Biochemist: This site on a Bacteroidota methylated-DNA--protein-cysteine methyltransferase mixes aromatic rings with charged side chains and polar backbone groups. How does a minibinder cover the greasy parts without leaving the polar ones short of partners?

The target sequence is: MEESQTMPTRKKTSQRKSKEHNFFEDVYEVVKLIPKGRVTSYGAIARYLGTKMSARMVGWAMNAAHTQKIAAHRVVNSQGLLTGKHHFKTPTAMQRALEKDGVKVIKDKVVDFQDRLWDPSQELI

The starting binder, 89 residues long, is: QDEFLRRMQEIMEFLEDVDEDADEELDAFARQQAEQMAGDEEALEQLMDQFRGEVAQLDPNDEEDRRFLRLMKRFLKKVARALQEMQQQ

The two are predicted to dock like this:
Amino acid sequence: MEESQTMPTRKKTSQRKSKEHNFFEDVYEVVKLIPKGRVTSYGAIARYLGTKMSARMVGWAMNAAHTQKIAAHRVVNSQGLLTGKHHFKTPTAMQRALEKDGVKVIKDKVVDFQDRLWDPSQELI
Amino acid sequence: QDEFLRRMQEIMEFLEDVDEDADEELDAFARQQAEQMAGDEEALEQLMDQFRGEVAQLDPNDEEDRRFLRLMKRFLKKVARALQEMQQQ
Repeated sequence: MEESQTMPTRKKTSQRKSKEHNFFEDVYEVVKLIPKGRVTSYGAIARYLGTKMSARMVGWAMNAAHTQKIAAHRVVNSQGLLTGKHHFKTPTAMQRALEKDGVKVIKDKVVDFQDRLWDPSQELI
Repeated sequence: QDEFLRRMQEIMEFLEDVDEDADEELDAFARQQAEQMAGDEEALEQLMDQFRGEVAQLDPNDEEDRRFLRLMKRFLKKVARALQEMQQQ
């Protein structure tokens, strides 16, 4: 029963978010596609991945992301707040990573959030 | 690392689906998880860290989030109890 469905996007063209597929991996694949200088929200990822996905489930996957090489700092809540910052090594690490991307943060909120928002449902075919 | 992600996914999928009043199902699942964690001191610590992170992200004004929090607290208590019982063997 080993089989992983790790095939590239071509093998995942169904976009049906199969339950046999590791939903953490589905979340992480979307996160890998967020362009530098953009952010998205837990809810936006959940909507893209399907009606059985919730912002809570995406947040749960992002909590585990410290074991993954992904740009976890690019995922914020629906208000542009850095609610995930506590999973980074220091209280300012998430903000610093966003600022390296060119995304300004003030009081834990992404400046010009609407301009920065990358919605996978609209940006990915 | 793969074992950690597999466990976290399995737990989340179960807690999202289980009825809040289905205590026997929750208890059975918690015992199953405790059996997997027995002898792995990092496994329980990792679960606690995941739980704390989720609490930090939940909206206390959202009833579904509050319901989920109650389920997670009960689940964790049941896991801890099951692990304690196994140590008394």

Structural biologist: We can judge that one mutation at a time, comparing each variant with the parent, the best design so far. All structures and binding outcomes here are computational estimates, and none has been measured.

Biochemist: What does p.Leu5Tyr do in the binder's first helix?

Structural biologist: It is predicted to be severely damaging. Leu5 rests against the target's Phe24 and Ala64, and with tyrosine the binder has no reliable placement. The larger, polar-tipped ring may not fit there.

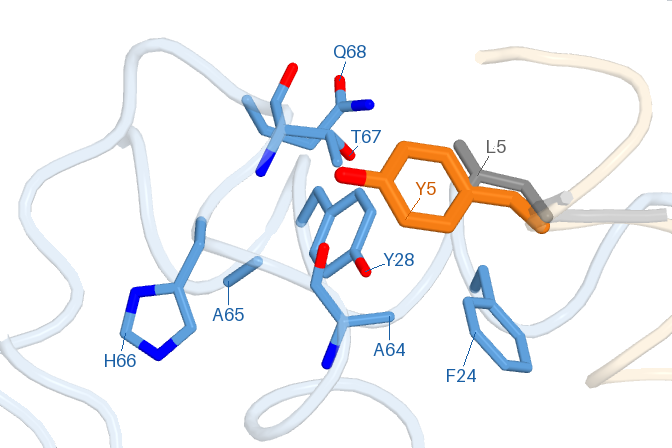
The p.Leu5Tyr variant is overlaid on the parent's pose, with the old side chain gray, the new one orange and target residues, including Phe24 and Ala64, blue. The close-ups each come from a single predicted structure, whose polar contacts are dashed; the discussion ignores those that don't recur across predictions.

Biochemist: And p.Glu54Gln, in the third helix?

Structural biologist: That variant is predicted to bind more tightly and becomes the parent. Glutamate simply lies against the target's Trp60. Glutamine keeps that contact and hydrogen-bonds to the target's Asn63 and the backbone of Arg56 and Trp60, probably because an amide can donate hydrogen bonds where a carboxylate cannot. Binder Glu64 also gains a salt bridge to target Arg56.

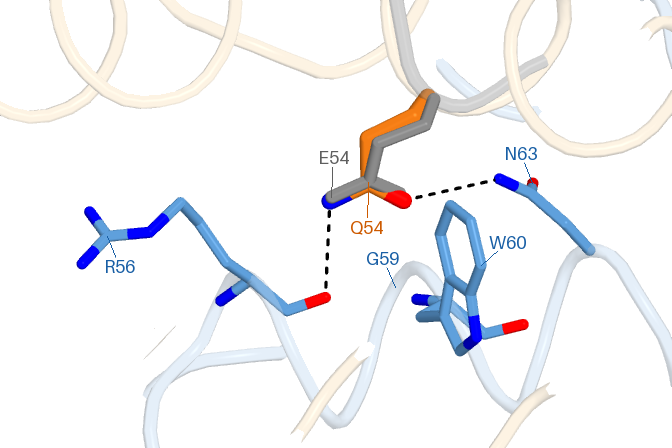
The p.Glu54Gln mutation is shown with target Arg56, Gly59, Trp60 and Asn63.

Biochemist: What about p.Gln54Leu at the same position?

Structural biologist: It is computed to be unfavorable. Leucine still touches target Trp60 but cannot make the amide's hydrogen bonds. The links from binder Gly53 to target Asn63 and binder Glu64 to target Arg56 also disappear. Covering the ring is apparently only part of this position's job.

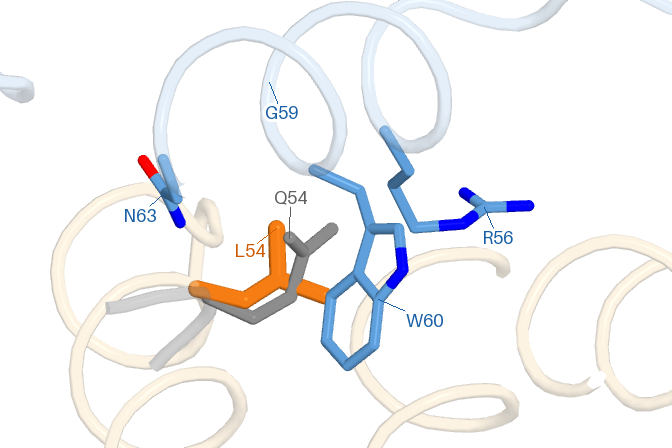
Target Arg56, Gly59, Trp60 and Asn63 surround p.Gln54Leu.

Biochemist: How does p.Asp65Glu fare in the fourth helix?

Structural biologist: The variant is predicted to bind more weakly, although either acid forms a salt bridge with target Arg56. Elsewhere some contacts form, but binder Met8 loses its backbone hydrogen bond to target Trp60, and binder Asp2 approaches the like-charged target Glu25. The extra methylene may shift how the binder sits.

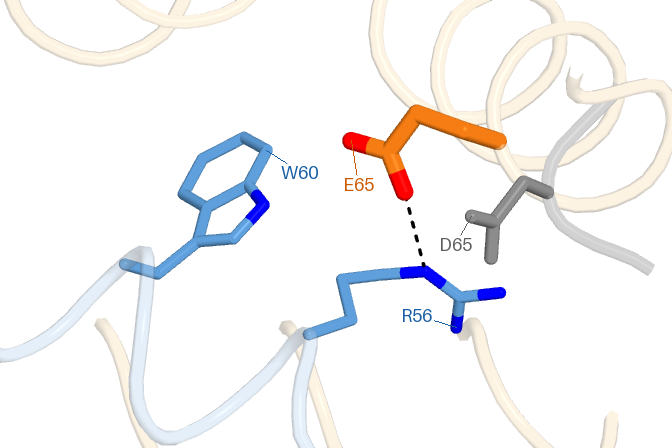
The p.Asp65Glu mutation appears beside target Arg56 and Trp60.

Biochemist: What happens with p.Ala56Glu in the third helix?

Structural biologist: It is predicted to be tolerated, with no clear gain, so the parent stays. Alanine only grazes the target's Thr83 and His86, while glutamate lies against His86. The salt bridge from binder Glu64 is lost, which suggests that it is dispensable.

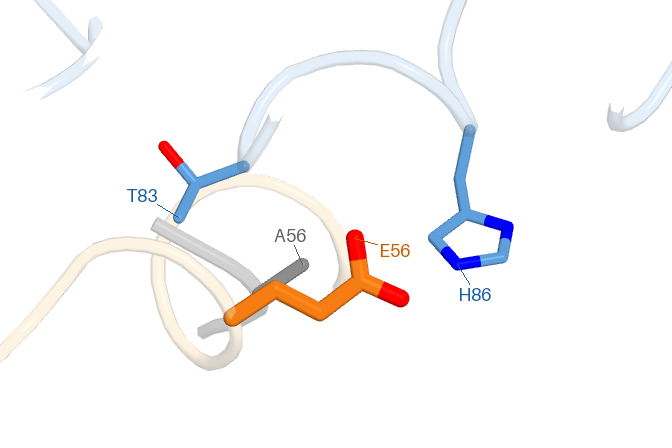
Target Thr83 and His86 are drawn with p.Ala56Glu.

Biochemist: And p.Phe4Val, in the first helix?

Structural biologist: This one is predicted to bind far more weakly. Phenylalanine reaches target Ala64, whereas valine makes no lasting contact. Despite some new packing elsewhere, binder Gln54 loses its hydrogen bonds to target Trp60 and Asn63, so the large ring may help hold the wider interface in register.

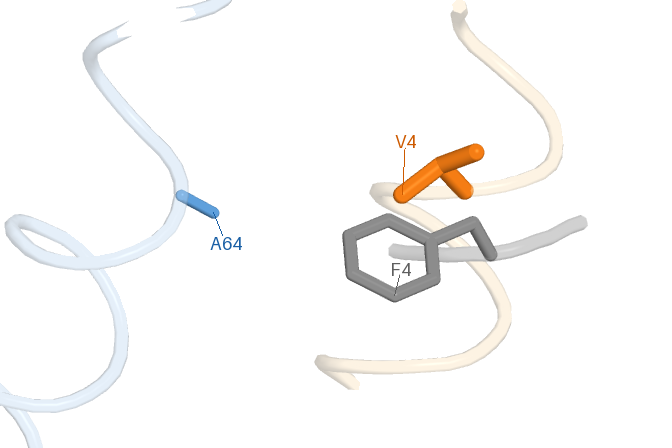
The p.Phe4Val mutation is shown near target Ala64.

Biochemist: What is the result of p.Gln50Phe in the third helix?

Structural biologist: It is computed to be strongly unfavorable. Gln50 fits against the target's Trp60, Asn63 and Ala64 and hydrogen-bonds to the Trp60 backbone. With phenylalanine, no dependable bound arrangement emerges. Losing the amide while adding a rigid ring is a plausible cause.

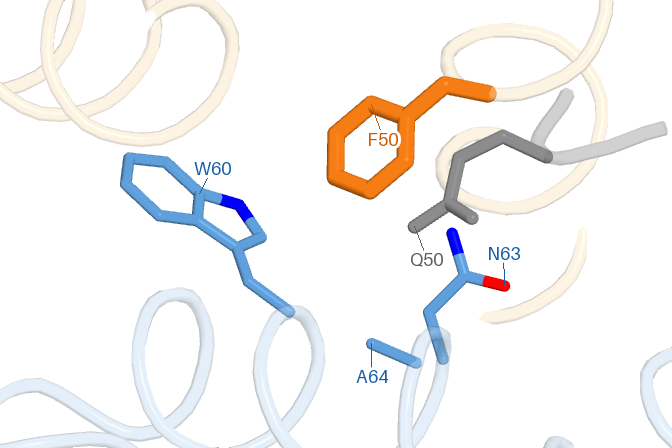
Target Trp60, Asn63 and Ala64 frame p.Gln50Phe.

Biochemist: Back at position 56, what about p.Ala56Val?

Structural biologist: Predicted binding is essentially unchanged, and alanine stays. Valine meets target Thr83 and His86 more fully, while the binder's Glu64 salt bridge again drops out. Extra packing here seems to earn little.

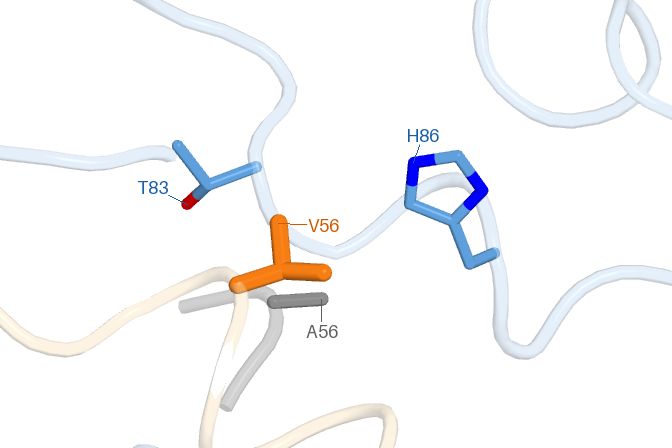
The p.Ala56Val mutation appears with target Thr83 and His86.

Biochemist: And next door, p.Gln57Ser?

Structural biologist: That mutation is predicted to be damaging. Gln57 hydrogen-bonds to the target's Tyr42 and Asn63 and lies along Tyr42, Gly59 and Thr83. Serine retains only the packing against Tyr42. Though polar, it is presumably too short to bridge those partners.

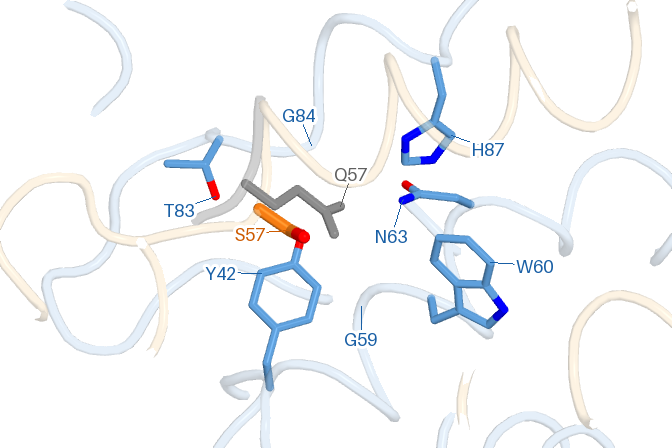
Target residues around p.Gln57Ser include Tyr42, Gly59, Asn63 and Thr83.

Biochemist: What does p.Phe68Asp do in the fourth helix?

Structural biologist: The variant is predicted to bind much more weakly. Phe68 leans on target Arg56, and the aspartate variant cannot be placed with confidence. An acid near arginine sounds attractive, but this spot seems to need the broad surface of a ring.

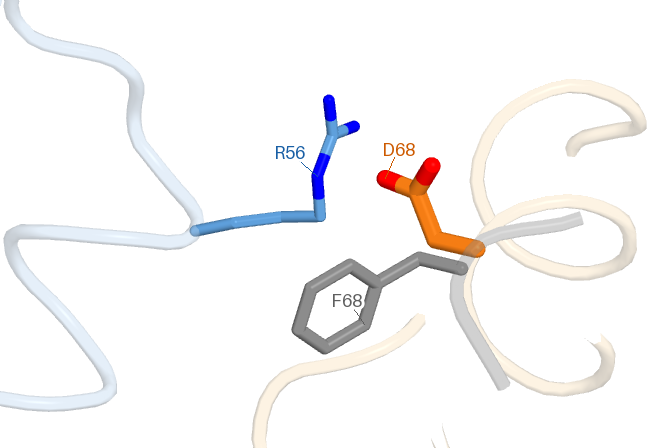
The p.Phe68Asp variant is overlaid on the parent's pose beside target Arg56.

Biochemist: How about p.Gln9Ile in the first helix?

Structural biologist: It is computed to be unfavorable. Isoleucine preserves the packing against target Asn22, Phe23 and Phe24 but gives up glutamine's hydrogen bonds to the backbone of His21 and Phe23. Farther off, binder Gly53 and Gln54 lose their bonds to target Asn63, and Gln54 its bond to target Trp60.

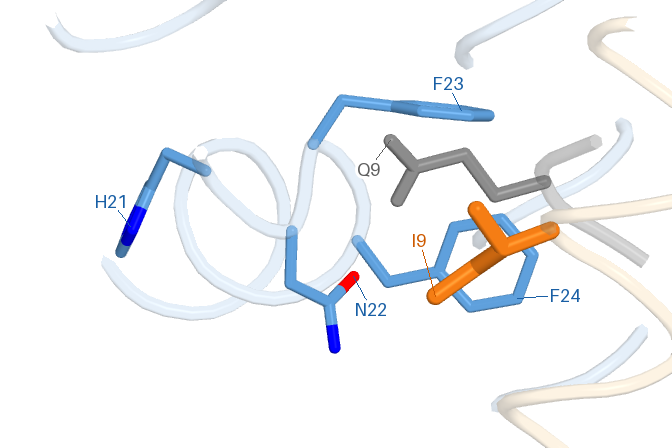
The p.Gln9Ile mutation is shown with target His21, Asn22, Phe23 and Phe24.

Biochemist: One turn along, p.Glu13Arg reverses a charge. What follows?

Structural biologist: The reversal is predicted to be tolerated but is not carried forward. Either side chain rests on target Phe23, so the sign of the charge seems unimportant here.

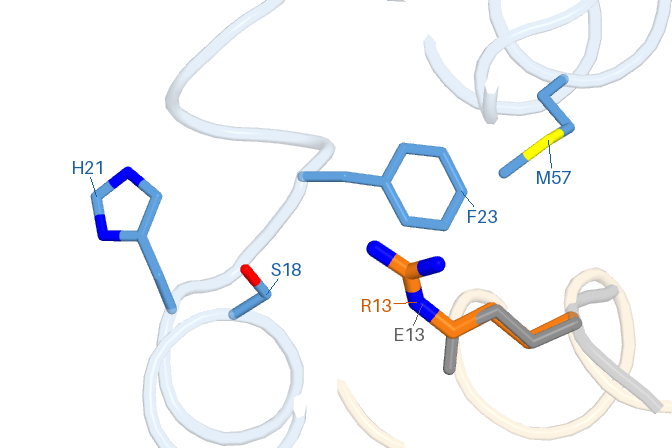
Target Ser18, His21, Phe23 and Met57 are drawn around p.Glu13Arg.

Biochemist: And arginine at position 9, p.Gln9Arg?

Structural biologist: It is computed to be neutral, so glutamine remains. Arginine lies along target His21 through Phe24, yet loses the same hydrogen bonds as isoleucine, locally and elsewhere. Those losses alone therefore cannot explain isoleucine's result. A long, flexible, polar side chain may suit this surface better than a branched, greasy one.

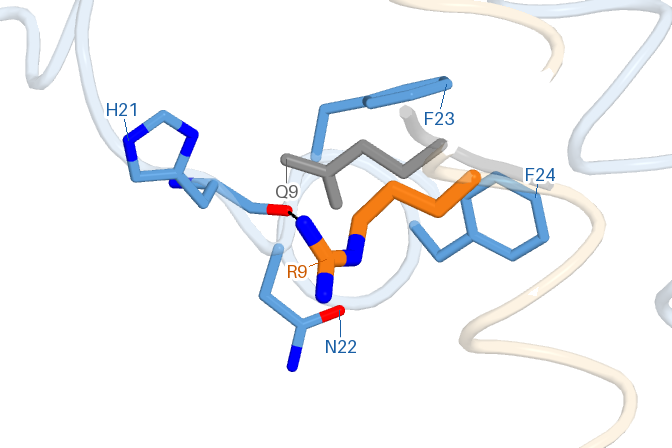
The p.Gln9Arg mutation appears beside target His21, Asn22, Phe23 and Phe24.

Biochemist: What about p.Met12Gly, also in the first helix?

Structural biologist: This variant is predicted to bind far more tightly and becomes the parent, retaining p.Glu54Gln. Methionine contacts the target's Phe23, Arg56, Met57 and Trp60, while glycine only brushes Met57 and Trp60. However, binder Phe4 now reaches target Thr67, Leu5 meets target Ala64, and Phe68 meets target Trp60, although binder Met8 stops packing against that tryptophan. My inference is that methionine acts as a spacer, and removing it lets the surrounding residues settle well enough to outweigh glycine's usual cost in a helix.

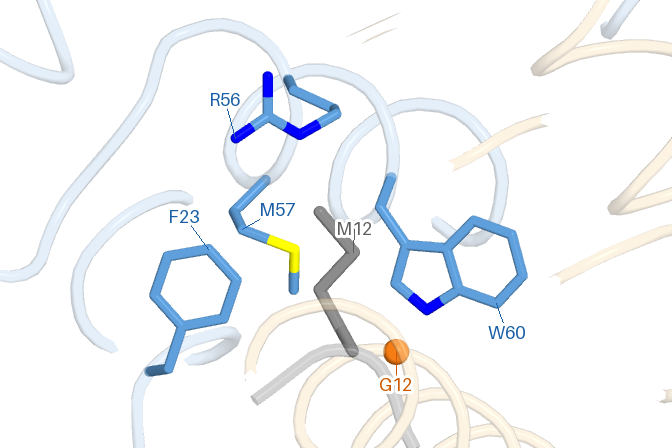
Target Phe23, Arg56, Met57 and Trp60 surround p.Met12Gly.

Biochemist: On that parent, what does p.Gln50Leu do?

Structural biologist: It is predicted to be damaging. Leucine keeps the packing against target Trp60, Asn63 and Ala64 but loses the hydrogen bond to the Trp60 backbone, and binder Gln57 slips off target Gly59. Together with the phenylalanine result, this suggests that the amide matters.

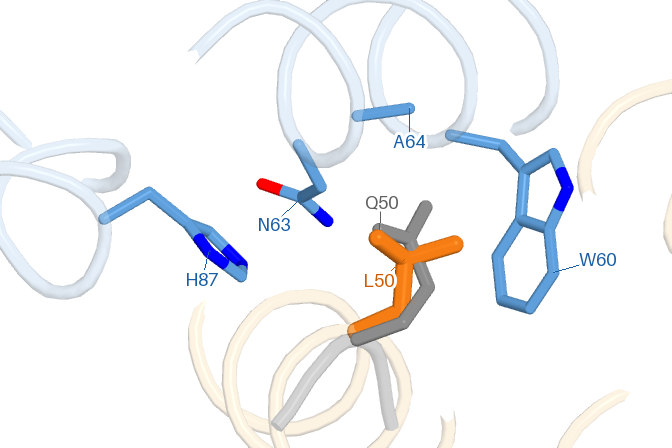
The p.Gln50Leu mutation is shown with target Trp60, Asn63, Ala64 and His87.

Biochemist: And p.Gln32Glu, in the second helix?

Structural biologist: Computed binding stays about level, and the parent is kept. Neither residue has a persistent target contact, so the added charge probably lies too far away to matter.

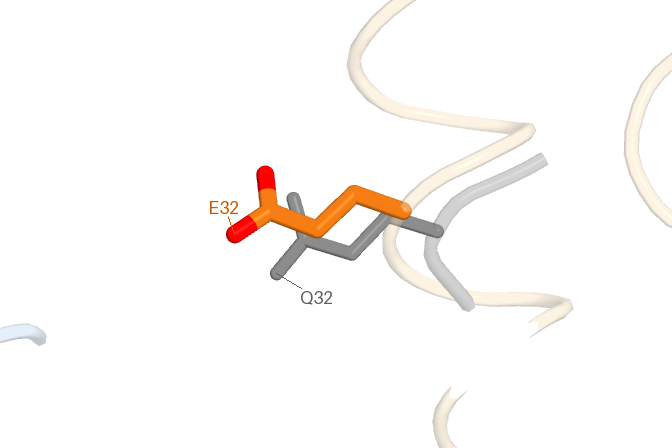
The p.Gln32Glu mutation is shown with no target residue near enough to draw.

Biochemist: What happens with p.Gln1Tyr at the binder's amino terminus?

Structural biologist: The variant is predicted to bind more weakly. Glutamine touches target Thr67, whereas tyrosine finds no steady partner. That lost contact may account for the difference.

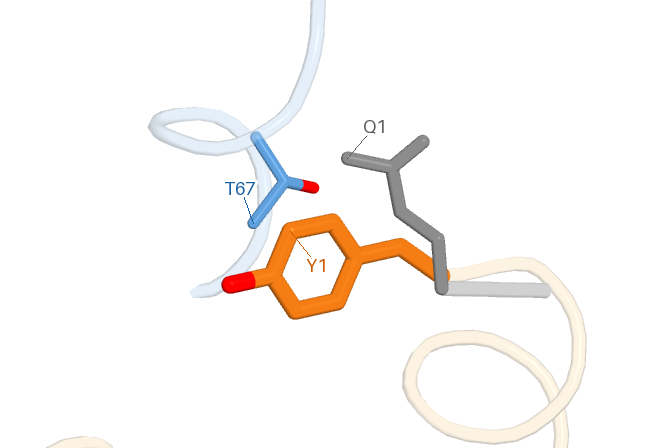
Target Thr67 is drawn beside p.Gln1Tyr.

Biochemist: How does p.Ala56Gly fare?

Structural biologist: It is predicted to be tolerated, without displacing the parent. Alanine here touches target His86, while glycine just skims Thr83. Binder Gln50 gains a hydrogen bond to the backbone of target Ala64, and binder Gln1 leaves target Thr67. As with glutamate and valine, the side chain at position 56 seems to matter little.

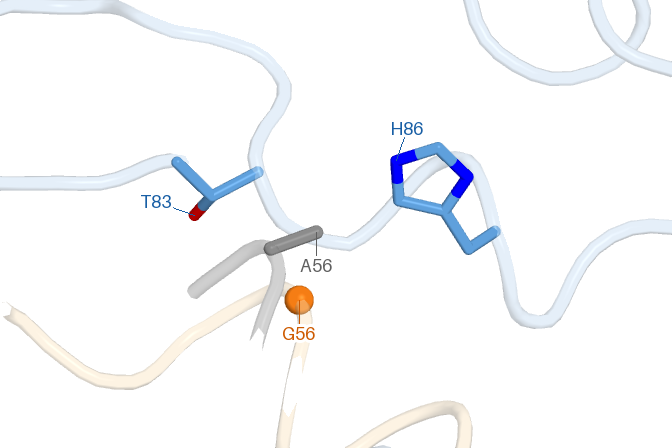
The p.Ala56Gly mutation appears near target Thr83 and His86.

Biochemist: Which design is best overall?

Structural biologist: The one carrying p.Met12Gly and p.Glu54Gln. It is predicted to bind far more tightly than the starting binder, and its interface is modelled with confidence.

Its sequence is: QDEFLRRMQEIGEFLEDVDEDADEELDAFARQQAEQMAGDEEALEQLMDQFRGQVAQLDPNDEEDRRFLRLMKRFLKKVARALQEMQQQ

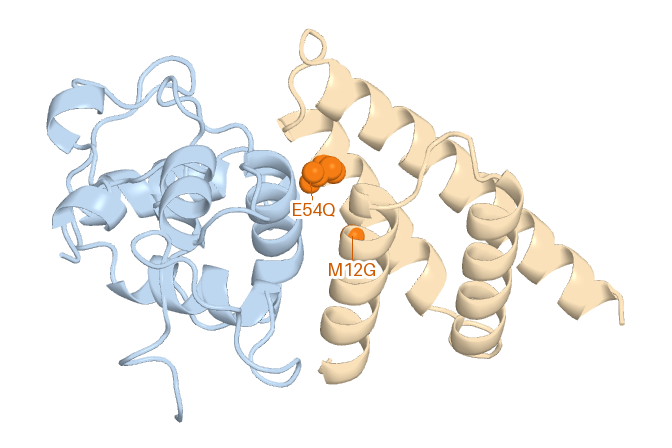
The whole final complex shows the target in pale blue and the binder in pale orange, with orange spheres marking p.Met12Gly and p.Glu54Gln.

Biochemist: So what does this target want from a binder?

Structural biologist: The predictions favor nonpolar cover beside well-placed amides. The binder's Phe4, Leu5 and Met8 cover the patch around target Phe24 and Ala64, while its Ile11, Phe68 and Met72 gather around target Trp60, with glycine preferred over methionine at position 12. Binder glutamines 50, 54 and 57 together supply hydrogen bonds to the target's backbone, Asn63 and Tyr42. Target Arg56 takes salt bridges from binder Glu16 and Asp65, along with packing from Phe68.

The predictions discourage making binder positions 50 or 54 hydrophobic, shortening Gln57 or Phe4, lengthening Asp65, and placing aspartate at 68, isoleucine at 9 or tyrosine at 1 or 5. Positions 13, 32 and 56 accept the substitutions tried, so they appear to offer the most freedom.